# Reading a Designed Interface on the TfoX N-terminal Domain, Substitution by Substitution

The target is a TfoX N-terminal domain-containing protein from a Deltaproteobacteria bacterium.

Target sequence: MSEPSPEVIAAFETALPEDDRVEQKKMFGSPCAFVHRQMFFGTFEASIVARVGPERVLALAEQPGMQVFTLAPDKQWDDYVQMDPTTDPAMVAELATEALAWAAALPKKVKRPKKKLRRRRQKASPTG

Starting binder sequence: QDEDDVERAERVSREKAQRDVDAAGLSYLSPGERAEIKYTLEWIFAMEYLTNPYLTYDELLNQ

Predicted complex (target, then binder):
Amino acid sequence: MSEPSPEVIAAFETALPEDDRVEQKKMFGSPCAFVHRQMFFGTFEASIVARVGPERVLALAEQPGMQVFTLAPDKQWDDYVQMDPTTDPAMVAELATEALAWAAALPKKVKRPKKKLRRRRQKASPTG
Amino acid sequence: QDEDDVERAERVSREKAQRDVDAAGLSYLSPGERAEIKYTLEWIFAMEYLTNPYLTYDELLNQ
Repeated sequence: MSEPSPEVIAAFETALPEDDRVEQKKMFGSPCAFVHRQMFFGTFEASIVARVGPERVLALAEQPGMQVFTLAPDKQWDDYVQMDPTTDPAMVAELATEALAWAAALPKKVKRPKKKLRRRRQKASPTG
Repeated sequence: QDEDDVERAERVSREKAQRDVDAAGLSYLSPGERAEIKYTLEWIFAMEYLTNPYLTYDELLNQ
């Protein structure tokens, strides 16, 4: 249920771009890849996910074996495509490269505002 | 705190997911069913935290 199979992991690793900016980590045991602290490519159970943006995801989801990344019926991640690990390896690699470029253009996640704060500050929104 | 973003996302998401499972009145489900729900919630919250550059962990915990 939770950990991806060796087949899923192999498909992910085969497709992962060789780029100095890429940092591979695990999320709850599932291999995932980050650029500029933004997840762009990863594994979830028996699937592979790539963050290619909502327009591209909609187009890809017309294909069998591809869908919007869905964690629950009401929780979809519109900028991530979710695909079967048996997807053509060339397609998986192409999507991983596309996802790296898409996510690298995103704003970097801000490090400070969430941490040092006493909780009430974030609930009051940014006044400072 | 010296933990990276992913470590923090996991920790906060695990804590929030546990709180939500405890609060949801799921005692009629098996332990395995509750664990599956918690795992799904952990992923949902981690994805929210990691994909939203403005969401803090305190805000996530208090949703």

Every structure here is a computed model, and every verdict on binding is a prediction drawn from such models, not a measurement.

## Threonine 56 to aspartate, tyrosine 57 to phenylalanine

Say what threonine 56 to aspartate and tyrosine 57 to phenylalanine, made together on the starting design, do to the interaction with the target.

Prediction: nothing notable; the interaction holds. The starting design remains the reference. Binder residue 56 sits in a loop and 57 opens the third helix. Neither has a steady target contact before or after, so a new charge and a lost hydroxyl probably have little to act on.

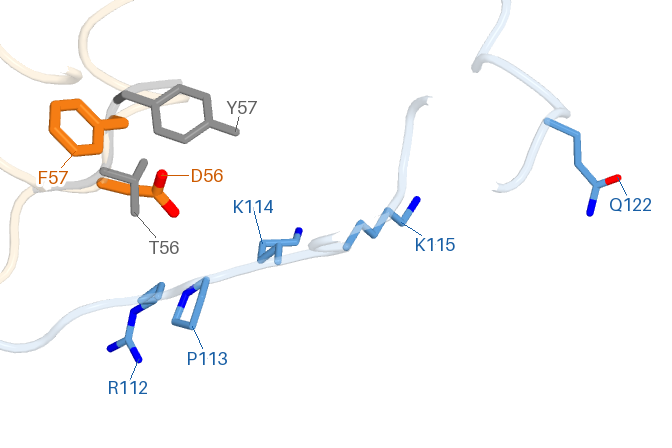
Close-up of threonine 56 to aspartate and tyrosine 57 to phenylalanine, old side chains gray, new ones orange, and target residues blue, including Arg112, Lys114 and Lys115. The close-ups each come from a single predicted structure, whose polar contacts are dashed; the text follows the consensus of the predictions, so the two can differ.

## Serine 13 to arginine, glutamate 42 to aspartate

Does pairing serine 13 to arginine with glutamate 42 to aspartate leave binding unchanged?

Prediction: no, binding goes down, and by a large margin. The reference stays. In the reference, binder Ser13 on helix 1 grazes the target's Phe28, and binder Glu42 on helix 2 rests against the same ring. The variant's model places neither new side chain reliably. Arginine is much larger than serine and may crowd this spot, but the pair cannot be separated here.

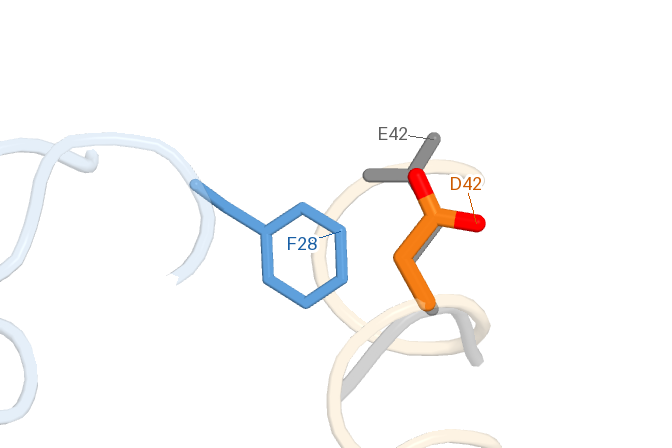
Close-up of glutamate 42 to aspartate beside the target's Phe28.

## Alanine 46 to isoleucine, glutamate 59 to threonine

In terms of binding, is the variant with alanine 46 to isoleucine and glutamate 59 to threonine an improvement or a regression over the reference?

Prediction: neither; it performs on par, and the reference is kept. On helix 2, binder Ala46 touches the target's Phe28; isoleucine keeps that contact and adds Met27. Residue 59, on helix 3, has no steady target contact either way. The larger nonpolar side chain seems to be accommodated, yet its extra contact brings no predicted gain.

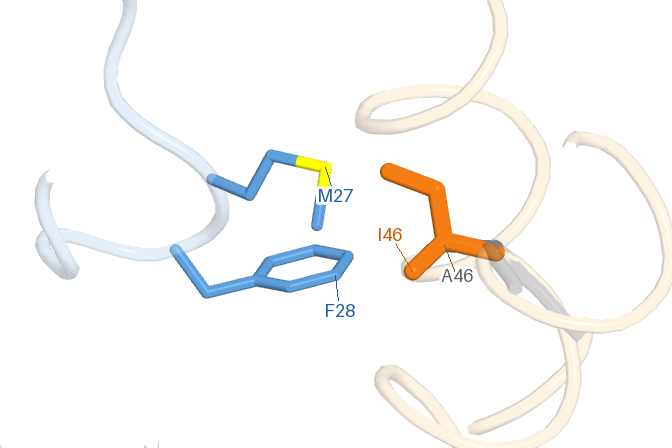
Close-up of alanine 46 to isoleucine with the target's Met27 and Phe28.

## Threonine 51 to leucine, asparagine 52 to glutamine

Say what threonine 51 to leucine and asparagine 52 to glutamine do together to the interaction with the target.

Prediction: they tighten the interaction, and this variant becomes the reference. Binder Thr51, near the end of helix 2, lies against the target's Tyr80. Leucine holds that contact and also reaches Trp77. The neighboring loop residue goes from no steady contact to a light touch on Lys109. A larger, nonpolar side chain plausibly suits the two aromatic residues, though the substitutions arrive together.

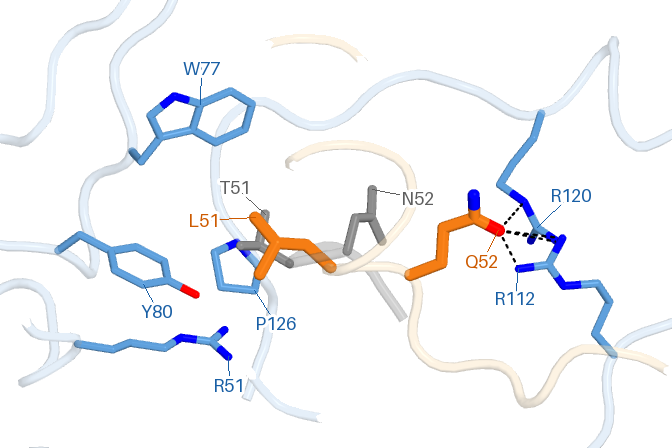
Close-up of threonine 51 to leucine and asparagine 52 to glutamine, with target residues including Trp77, Tyr80 and Arg112.

## Tyrosine 39 to glutamate, methionine 47 to valine

Does changing tyrosine 39 to glutamate and methionine 47 to valine leave binding unchanged?

Prediction: no, binding goes down, and the reference stays. Both residues are on binder helix 2. Tyr39 touches the target's Met1 and Ser2 and hydrogen-bonds to Ser30; glutamate keeps only Met1. Met47 spans Met39, Phe69, Trp77 and Tyr80, while valine keeps only Trp77. The binder also shifts in the model. Valine's smaller size may explain part of the lost contact, but the two effects are not separated.

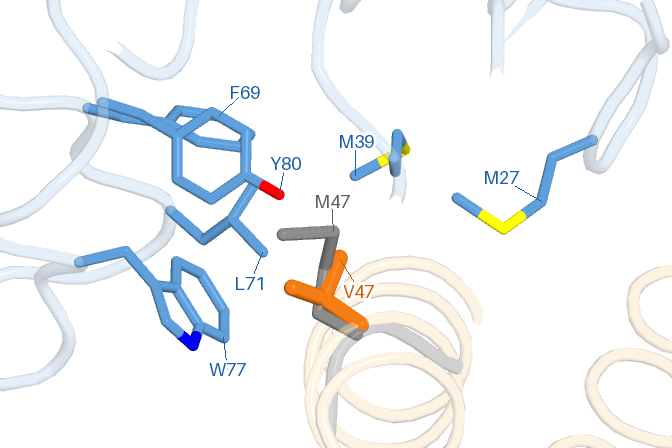
Close-up of methionine 47 to valine, with target residues including Met39, Phe69, Trp77 and Tyr80.

## Isoleucine 44 to leucine, glutamine 52 to methionine

In terms of binding, is the variant with isoleucine 44 to leucine and glutamine 52 to methionine an improvement or a regression over the reference?

Prediction: a regression; the reference is unchanged. On helix 2, binder Ile44 lies against the target's Leu71 and Lys75, and leucine keeps both while adding Trp77. In the loop, residue 52 still only brushes Lys109. The contacts do not explain the predicted loss, a useful reminder that more contacts need not mean a better design.

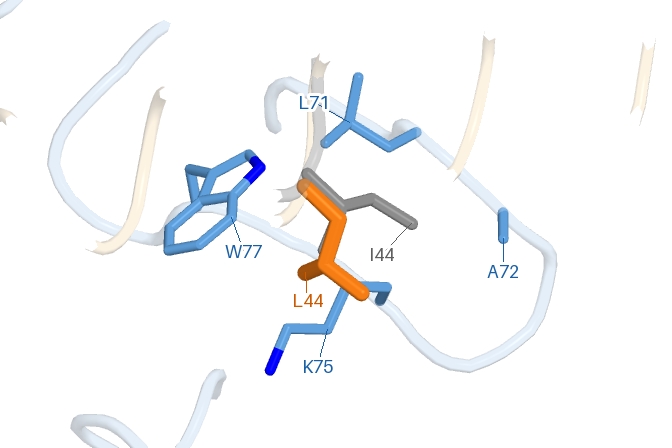
Close-up of isoleucine 44 to leucine with the target's Leu71, Ala72, Lys75 and Trp77.

## Glutamate 42 to glutamine, leucine 55 to phenylalanine

Say what glutamate 42 to glutamine, together with leucine 55 to phenylalanine, does to the interaction with the target.

Prediction: nothing notable; the interaction holds, and so does the reference. Binder Glu42 and its glutamine replacement both rest against the target's Phe28. Loop residue 55 goes from grazing Val110 to touching Arg37, Lys109 and Lys111, with backbone pairing to Val110 and Arg112. Glutamine is close to glutamate in size, so the charge at 42 is probably not essential.

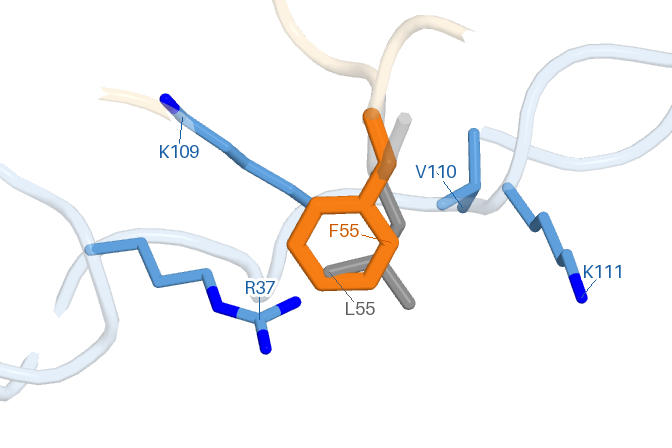
Close-up of leucine 55 to phenylalanine with the target's Arg37, Lys109, Val110 and Lys111.

## Aspartate 5 to tryptophan, threonine 40 to isoleucine

Does putting tryptophan in place of aspartate 5 and isoleucine in place of threonine 40 leave binding unchanged?

Prediction: no, binding goes up, and this variant becomes the reference. On helix 1, binder Asp5 forms a salt bridge with the target's Arg37; tryptophan gives that up and rests against Lys25, Phe34 and Arg37. On helix 2, residue 40 moves from a faint touch on Leu71 to contact with Phe44. Added nonpolar surface may help, but neither substitution can claim the gain alone.

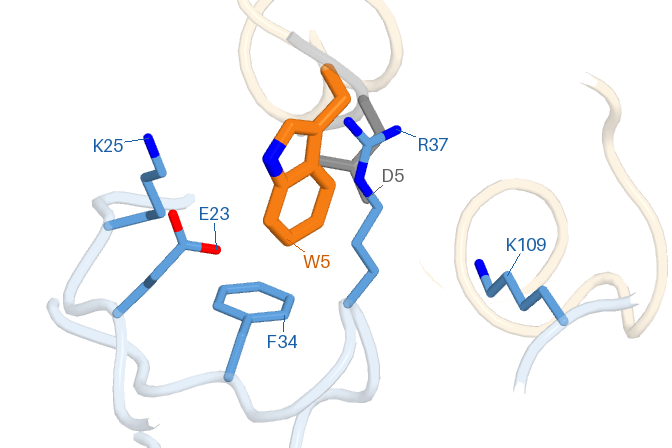
Close-up of aspartate 5 to tryptophan, with target residues including Lys25, Phe34 and Arg37.

## Tryptophan 5 to aspartate, leucine 51 to threonine, glutamine 52 to asparagine

In terms of binding, is the variant with tryptophan 5 to aspartate, leucine 51 to threonine and glutamine 52 to asparagine an improvement or a regression over the reference?

Prediction: a regression, so the reference stays. Asp5 recovers the salt bridge with the target's Arg37 but loses Lys25 and Phe34. Thr51 only grazes Trp77 and Tyr80, where binder Leu51 lies firmly against Trp77. The backbone at 52 now bonds to Arg112, while nearby loop contacts with Val110 disappear. Threonine's smaller, more polar side chain may be one cause among three candidates.

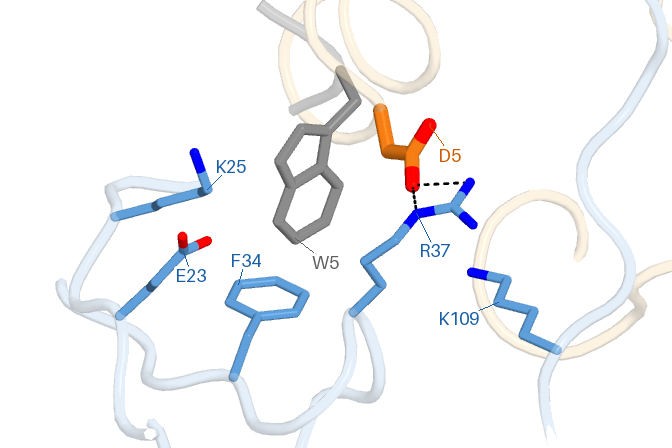
Close-up of tryptophan 5 to aspartate, with target residues including Lys25, Phe34 and Arg37.

## Tryptophan 5 to serine, tryptophan 43 to valine, glutamate 59 to isoleucine

Say what tryptophan 5 to serine, tryptophan 43 to valine and glutamate 59 to isoleucine do together to the interaction with the target.

Prediction: they loosen it severely, and the reference stays. Binder Trp43, on helix 2, touches the target's Met27, Phe28, Ser30, Phe44 and Leu71; Trp5 covers Lys25, Phe34 and Arg37. The variant's model gives no trustworthy placement for any of the three new residues. Replacing two large aromatic side chains with small ones plausibly strips away much nonpolar contact, though the individual shares are unknown.

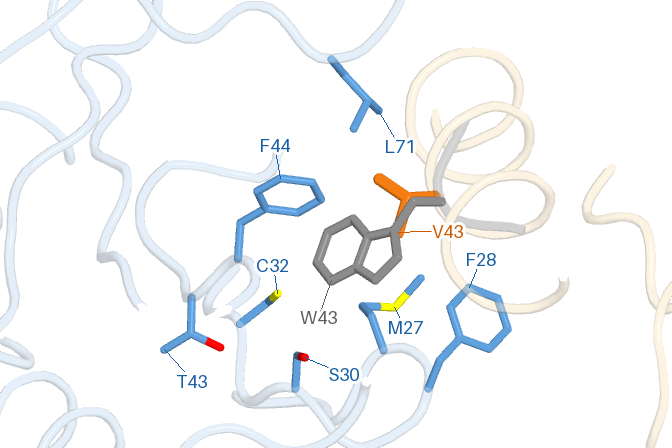
Close-up of tryptophan 43 to valine, with target residues including Met27, Phe28, Phe44 and Leu71.

## Tryptophan 5 to aspartate, glutamine 52 to asparagine

Does the pair tryptophan 5 to aspartate and glutamine 52 to asparagine, with leucine 51 left in place, leave binding unchanged?

Prediction: yes, about unchanged; the reference is kept. Asp5 again trades contact with the target's Lys25 and Phe34 for a salt bridge with Arg37, and the same loop contacts with Val110 vanish. This variant differs from the earlier triple only in keeping Leu51, so the triple's predicted loss points to threonine 51. At position 5, charge pairing may roughly make up for the lost aromatic contact.

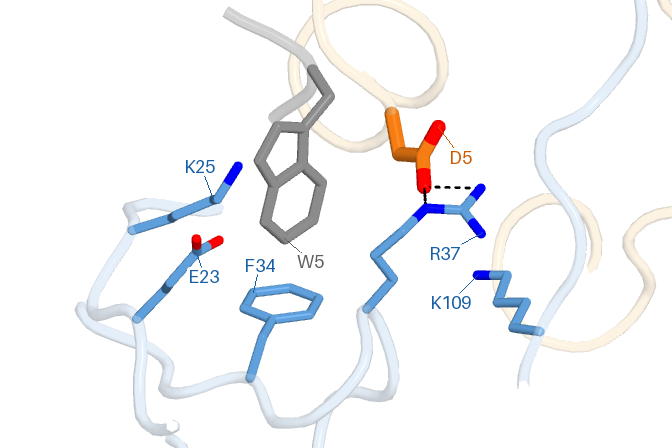
Close-up of tryptophan 5 to aspartate in the variant that keeps leucine 51, with target residues including Glu23, Lys25, Phe34 and Arg37.

## Glutamate 10 to aspartate, glutamate 48 to aspartate

In terms of binding, is the variant with glutamate 10 to aspartate and glutamate 48 to aspartate an improvement or a regression over the reference?

Prediction: neither; it performs on par, and the reference stays. On helix 1, residue 10 keeps its hydrogen bond to the backbone of the target's Phe28. On helix 2, residue 48 keeps its salt bridge with Lys75 and gains a hydrogen bond to Trp77. Aspartate is shorter but carries the same charge, which probably preserves both interactions.

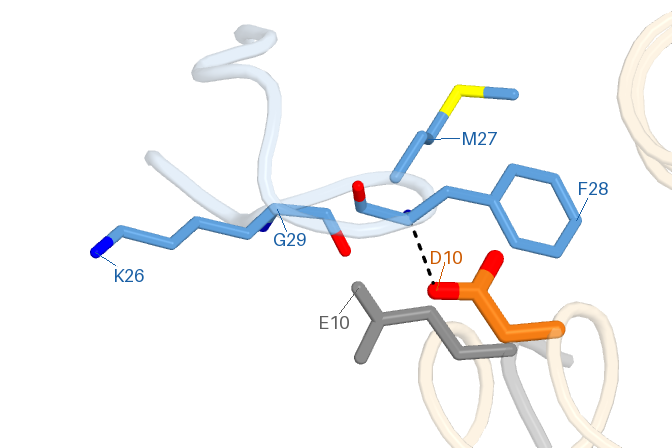
Close-up of glutamate 10 to aspartate with the target's Lys26, Met27, Phe28 and Gly29.

## Glutamate 10 to lysine, alanine 46 to leucine

Say what glutamate 10 to lysine and alanine 46 to leucine do to the interaction with the target.

Prediction: nothing notable; the interaction holds, and the reference stands. Lys10 hydrogen-bonds to the backbone of the target's Lys26 instead of Phe28, and still touches Phe28. Leu46 keeps Phe28 and adds Met27. Elsewhere, binder Asp4 loses its salt bridge with Lys25. A backbone partner can accept either charge at position 10, which may be why the reversal is tolerated.

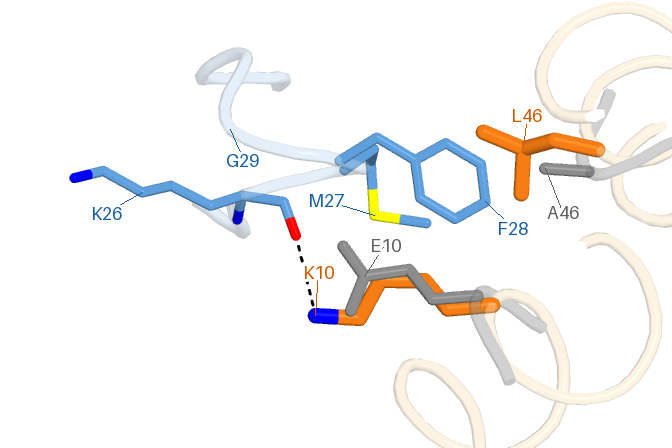
Close-up of glutamate 10 to lysine and alanine 46 to leucine, with the target's Lys26, Met27, Phe28 and Gly29.

## Serine 13 to alanine, arginine 14 to lysine

Does swapping serine 13 for alanine and arginine 14 for lysine leave binding unchanged?

Prediction: yes, about unchanged, with the reference retained. Both residues are on helix 1 and face the target's Phe28. Alanine grazes it as serine does, and lysine rests against it as arginine does. Each replacement is similar in size or charge to the original, which probably explains the tolerance. Binder Glu59 also picks up a salt bridge with Arg37, without a predicted gain.

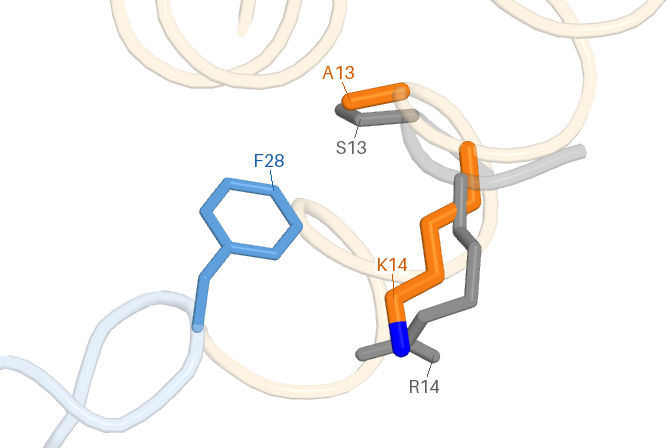
Close-up of serine 13 to alanine and arginine 14 to lysine beside the target's Phe28.

## Leucine 51 to valine, tyrosine 54 to histidine

In terms of binding, is the variant with leucine 51 to valine and tyrosine 54 to histidine an improvement or a regression over the reference?

Prediction: a regression; the reference stays. Val51 no longer rests against the target's Trp77, making only light touches on residues such as Tyr80 and Lys109. In the loop, His54 loses Tyr54's contact with Val110, and nearby backbone pairing with Val110 goes too. Valine is smaller than leucine and may fill the site less well, but histidine 54 could share the blame.

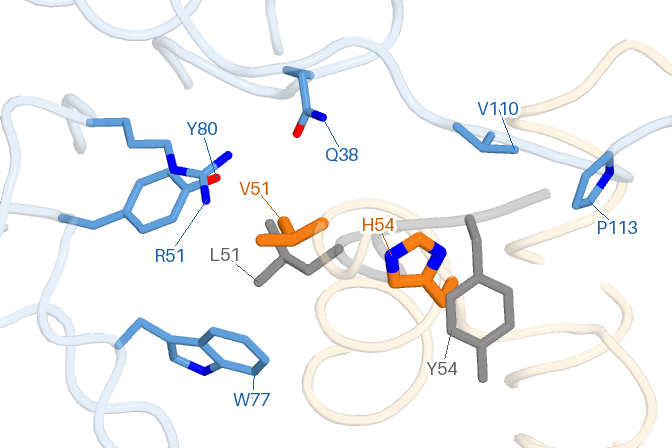
Close-up of leucine 51 to valine and tyrosine 54 to histidine, with target residues including Trp77, Tyr80 and Val110.

## Alanine 9 to leucine, phenylalanine 45 to leucine, glutamine 52 to asparagine

Say what alanine 9 to leucine, phenylalanine 45 to leucine and glutamine 52 to asparagine do together to the interaction with the target.

Prediction: they tighten the interaction, and this variant becomes the reference. Residues 9 and 45, on helices 1 and 2, have no steady target contact before or after, and residue 52 still only skims Lys109. Elsewhere, binder Trp5 gains a hydrogen bond to Glu23 but leaves Lys25, and Ser13 settles against Phe28. These mixed shifts do not clearly explain the gain.

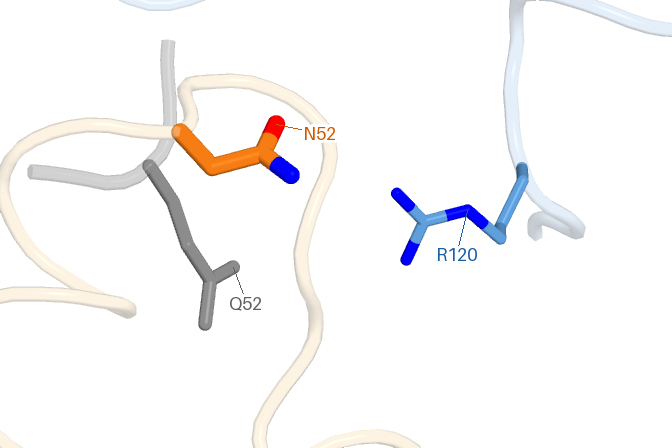
Close-up of glutamine 52 to asparagine with the target's Arg120.

## Tryptophan 43 to methionine, alanine 46 to methionine, proline 53 to glutamate

Does combining tryptophan 43 to methionine, alanine 46 to methionine and proline 53 to glutamate leave binding unchanged?

Prediction: no, binding goes down, and by a large margin. The reference stays. Met43 keeps the target's Phe28, Phe44 and Leu71 but loses Met27 and Ser30. Met46 gains Met27, and the backbone at 53 pairs with Arg112. Methionine is nonpolar but lacks tryptophan's broad aromatic surface, a likely contributor, though all three substitutions are in play.

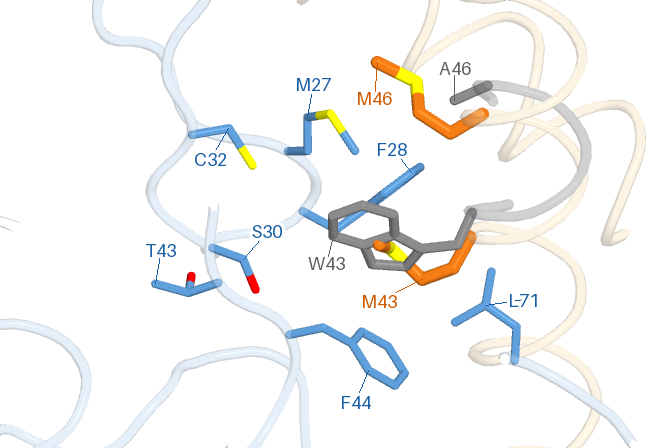
Close-up of tryptophan 43 to methionine and alanine 46 to methionine, with target residues including Met27, Phe28, Phe44 and Leu71.

## Leucine 51 to histidine, proline 53 to aspartate

In terms of binding, is the variant with leucine 51 to histidine and proline 53 to aspartate an improvement or a regression over the reference?

Prediction: a regression, and the reference stays. His51 still touches the target's Trp77 and Tyr80, and even adds a hydrogen bond to Tyr80. Asp53 loses proline's light contact with Lys109 and Val110. Histidine is more polar than leucine, which may suit this spot less well, but aspartate 53 may also contribute.

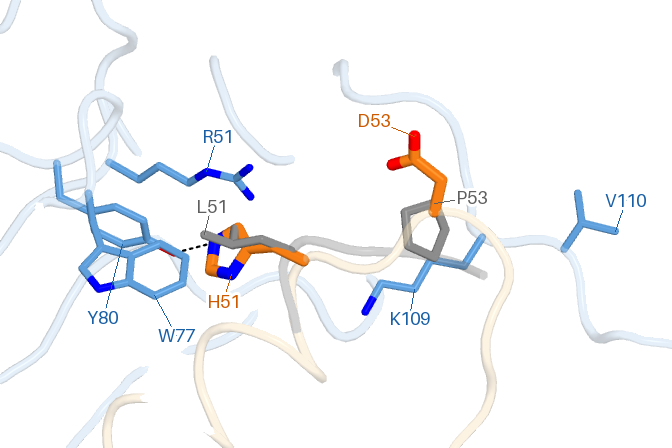
Close-up of leucine 51 to histidine and proline 53 to aspartate, with target residues including Trp77, Tyr80, Lys109 and Val110.

## The design that remains

The best design overall is the last reference: the variant that brought in leucine 9, leucine 45 and asparagine 52. It also carries tryptophan 5, isoleucine 40 and leucine 51; position 52 is back to its starting residue. It is predicted to bind far better than the starting design.

Final binder sequence: QDEDWVERLERVSREKAQRDVDAAGLSYLSPGERAEIKYILEWILAMEYLLNPYLTYDELLNQ

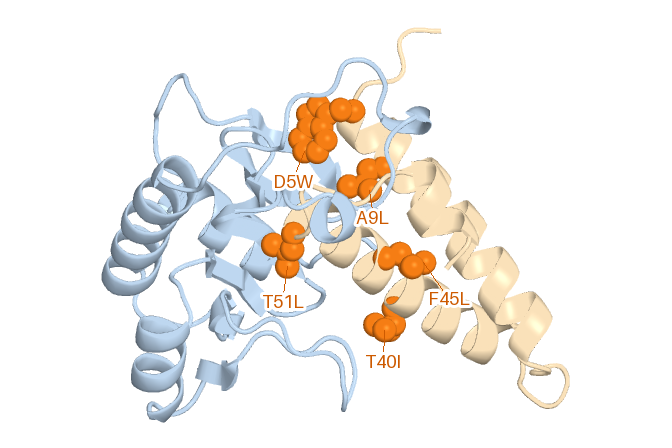
The whole final complex, target pale blue and binder pale orange, with side chains that differ from the start shown as orange spheres.

## What this target wants from a binder

The predictions favor a nonpolar helix 2 at the center of the interface. Position 43 calls for a large aromatic side chain against the target's Met27, Phe28, Phe44 and Leu71: both variants that replace tryptophan fall far behind, though always with other changes. Position 47 appears to want a long, nonpolar side chain such as methionine, on the evidence of one paired variant.

Position 51 gives the clearest lesson. Leucine is favored beside Trp77 and Tyr80, and threonine, valine and histidine all accompany losses. The threonine case is the best isolated.

Around the edge, the predictions are more forgiving. Position 48 keeps its salt bridge with Lys75 with either acid, position 10 accepts acid or lysine, and position 46 takes isoleucine or leucine without gain. Position 5 works about equally well with tryptophan or aspartate.

What to avoid, then? Small side chains at 43, polar or smaller ones at 51, and, more tentatively, arginine at 13, since it was tried only alongside aspartate 42. Nor should contacts be counted as proof: leucine 44 adds one in a variant that loses ground, while leucines 9 and 45 touch nothing on the target in one that gains.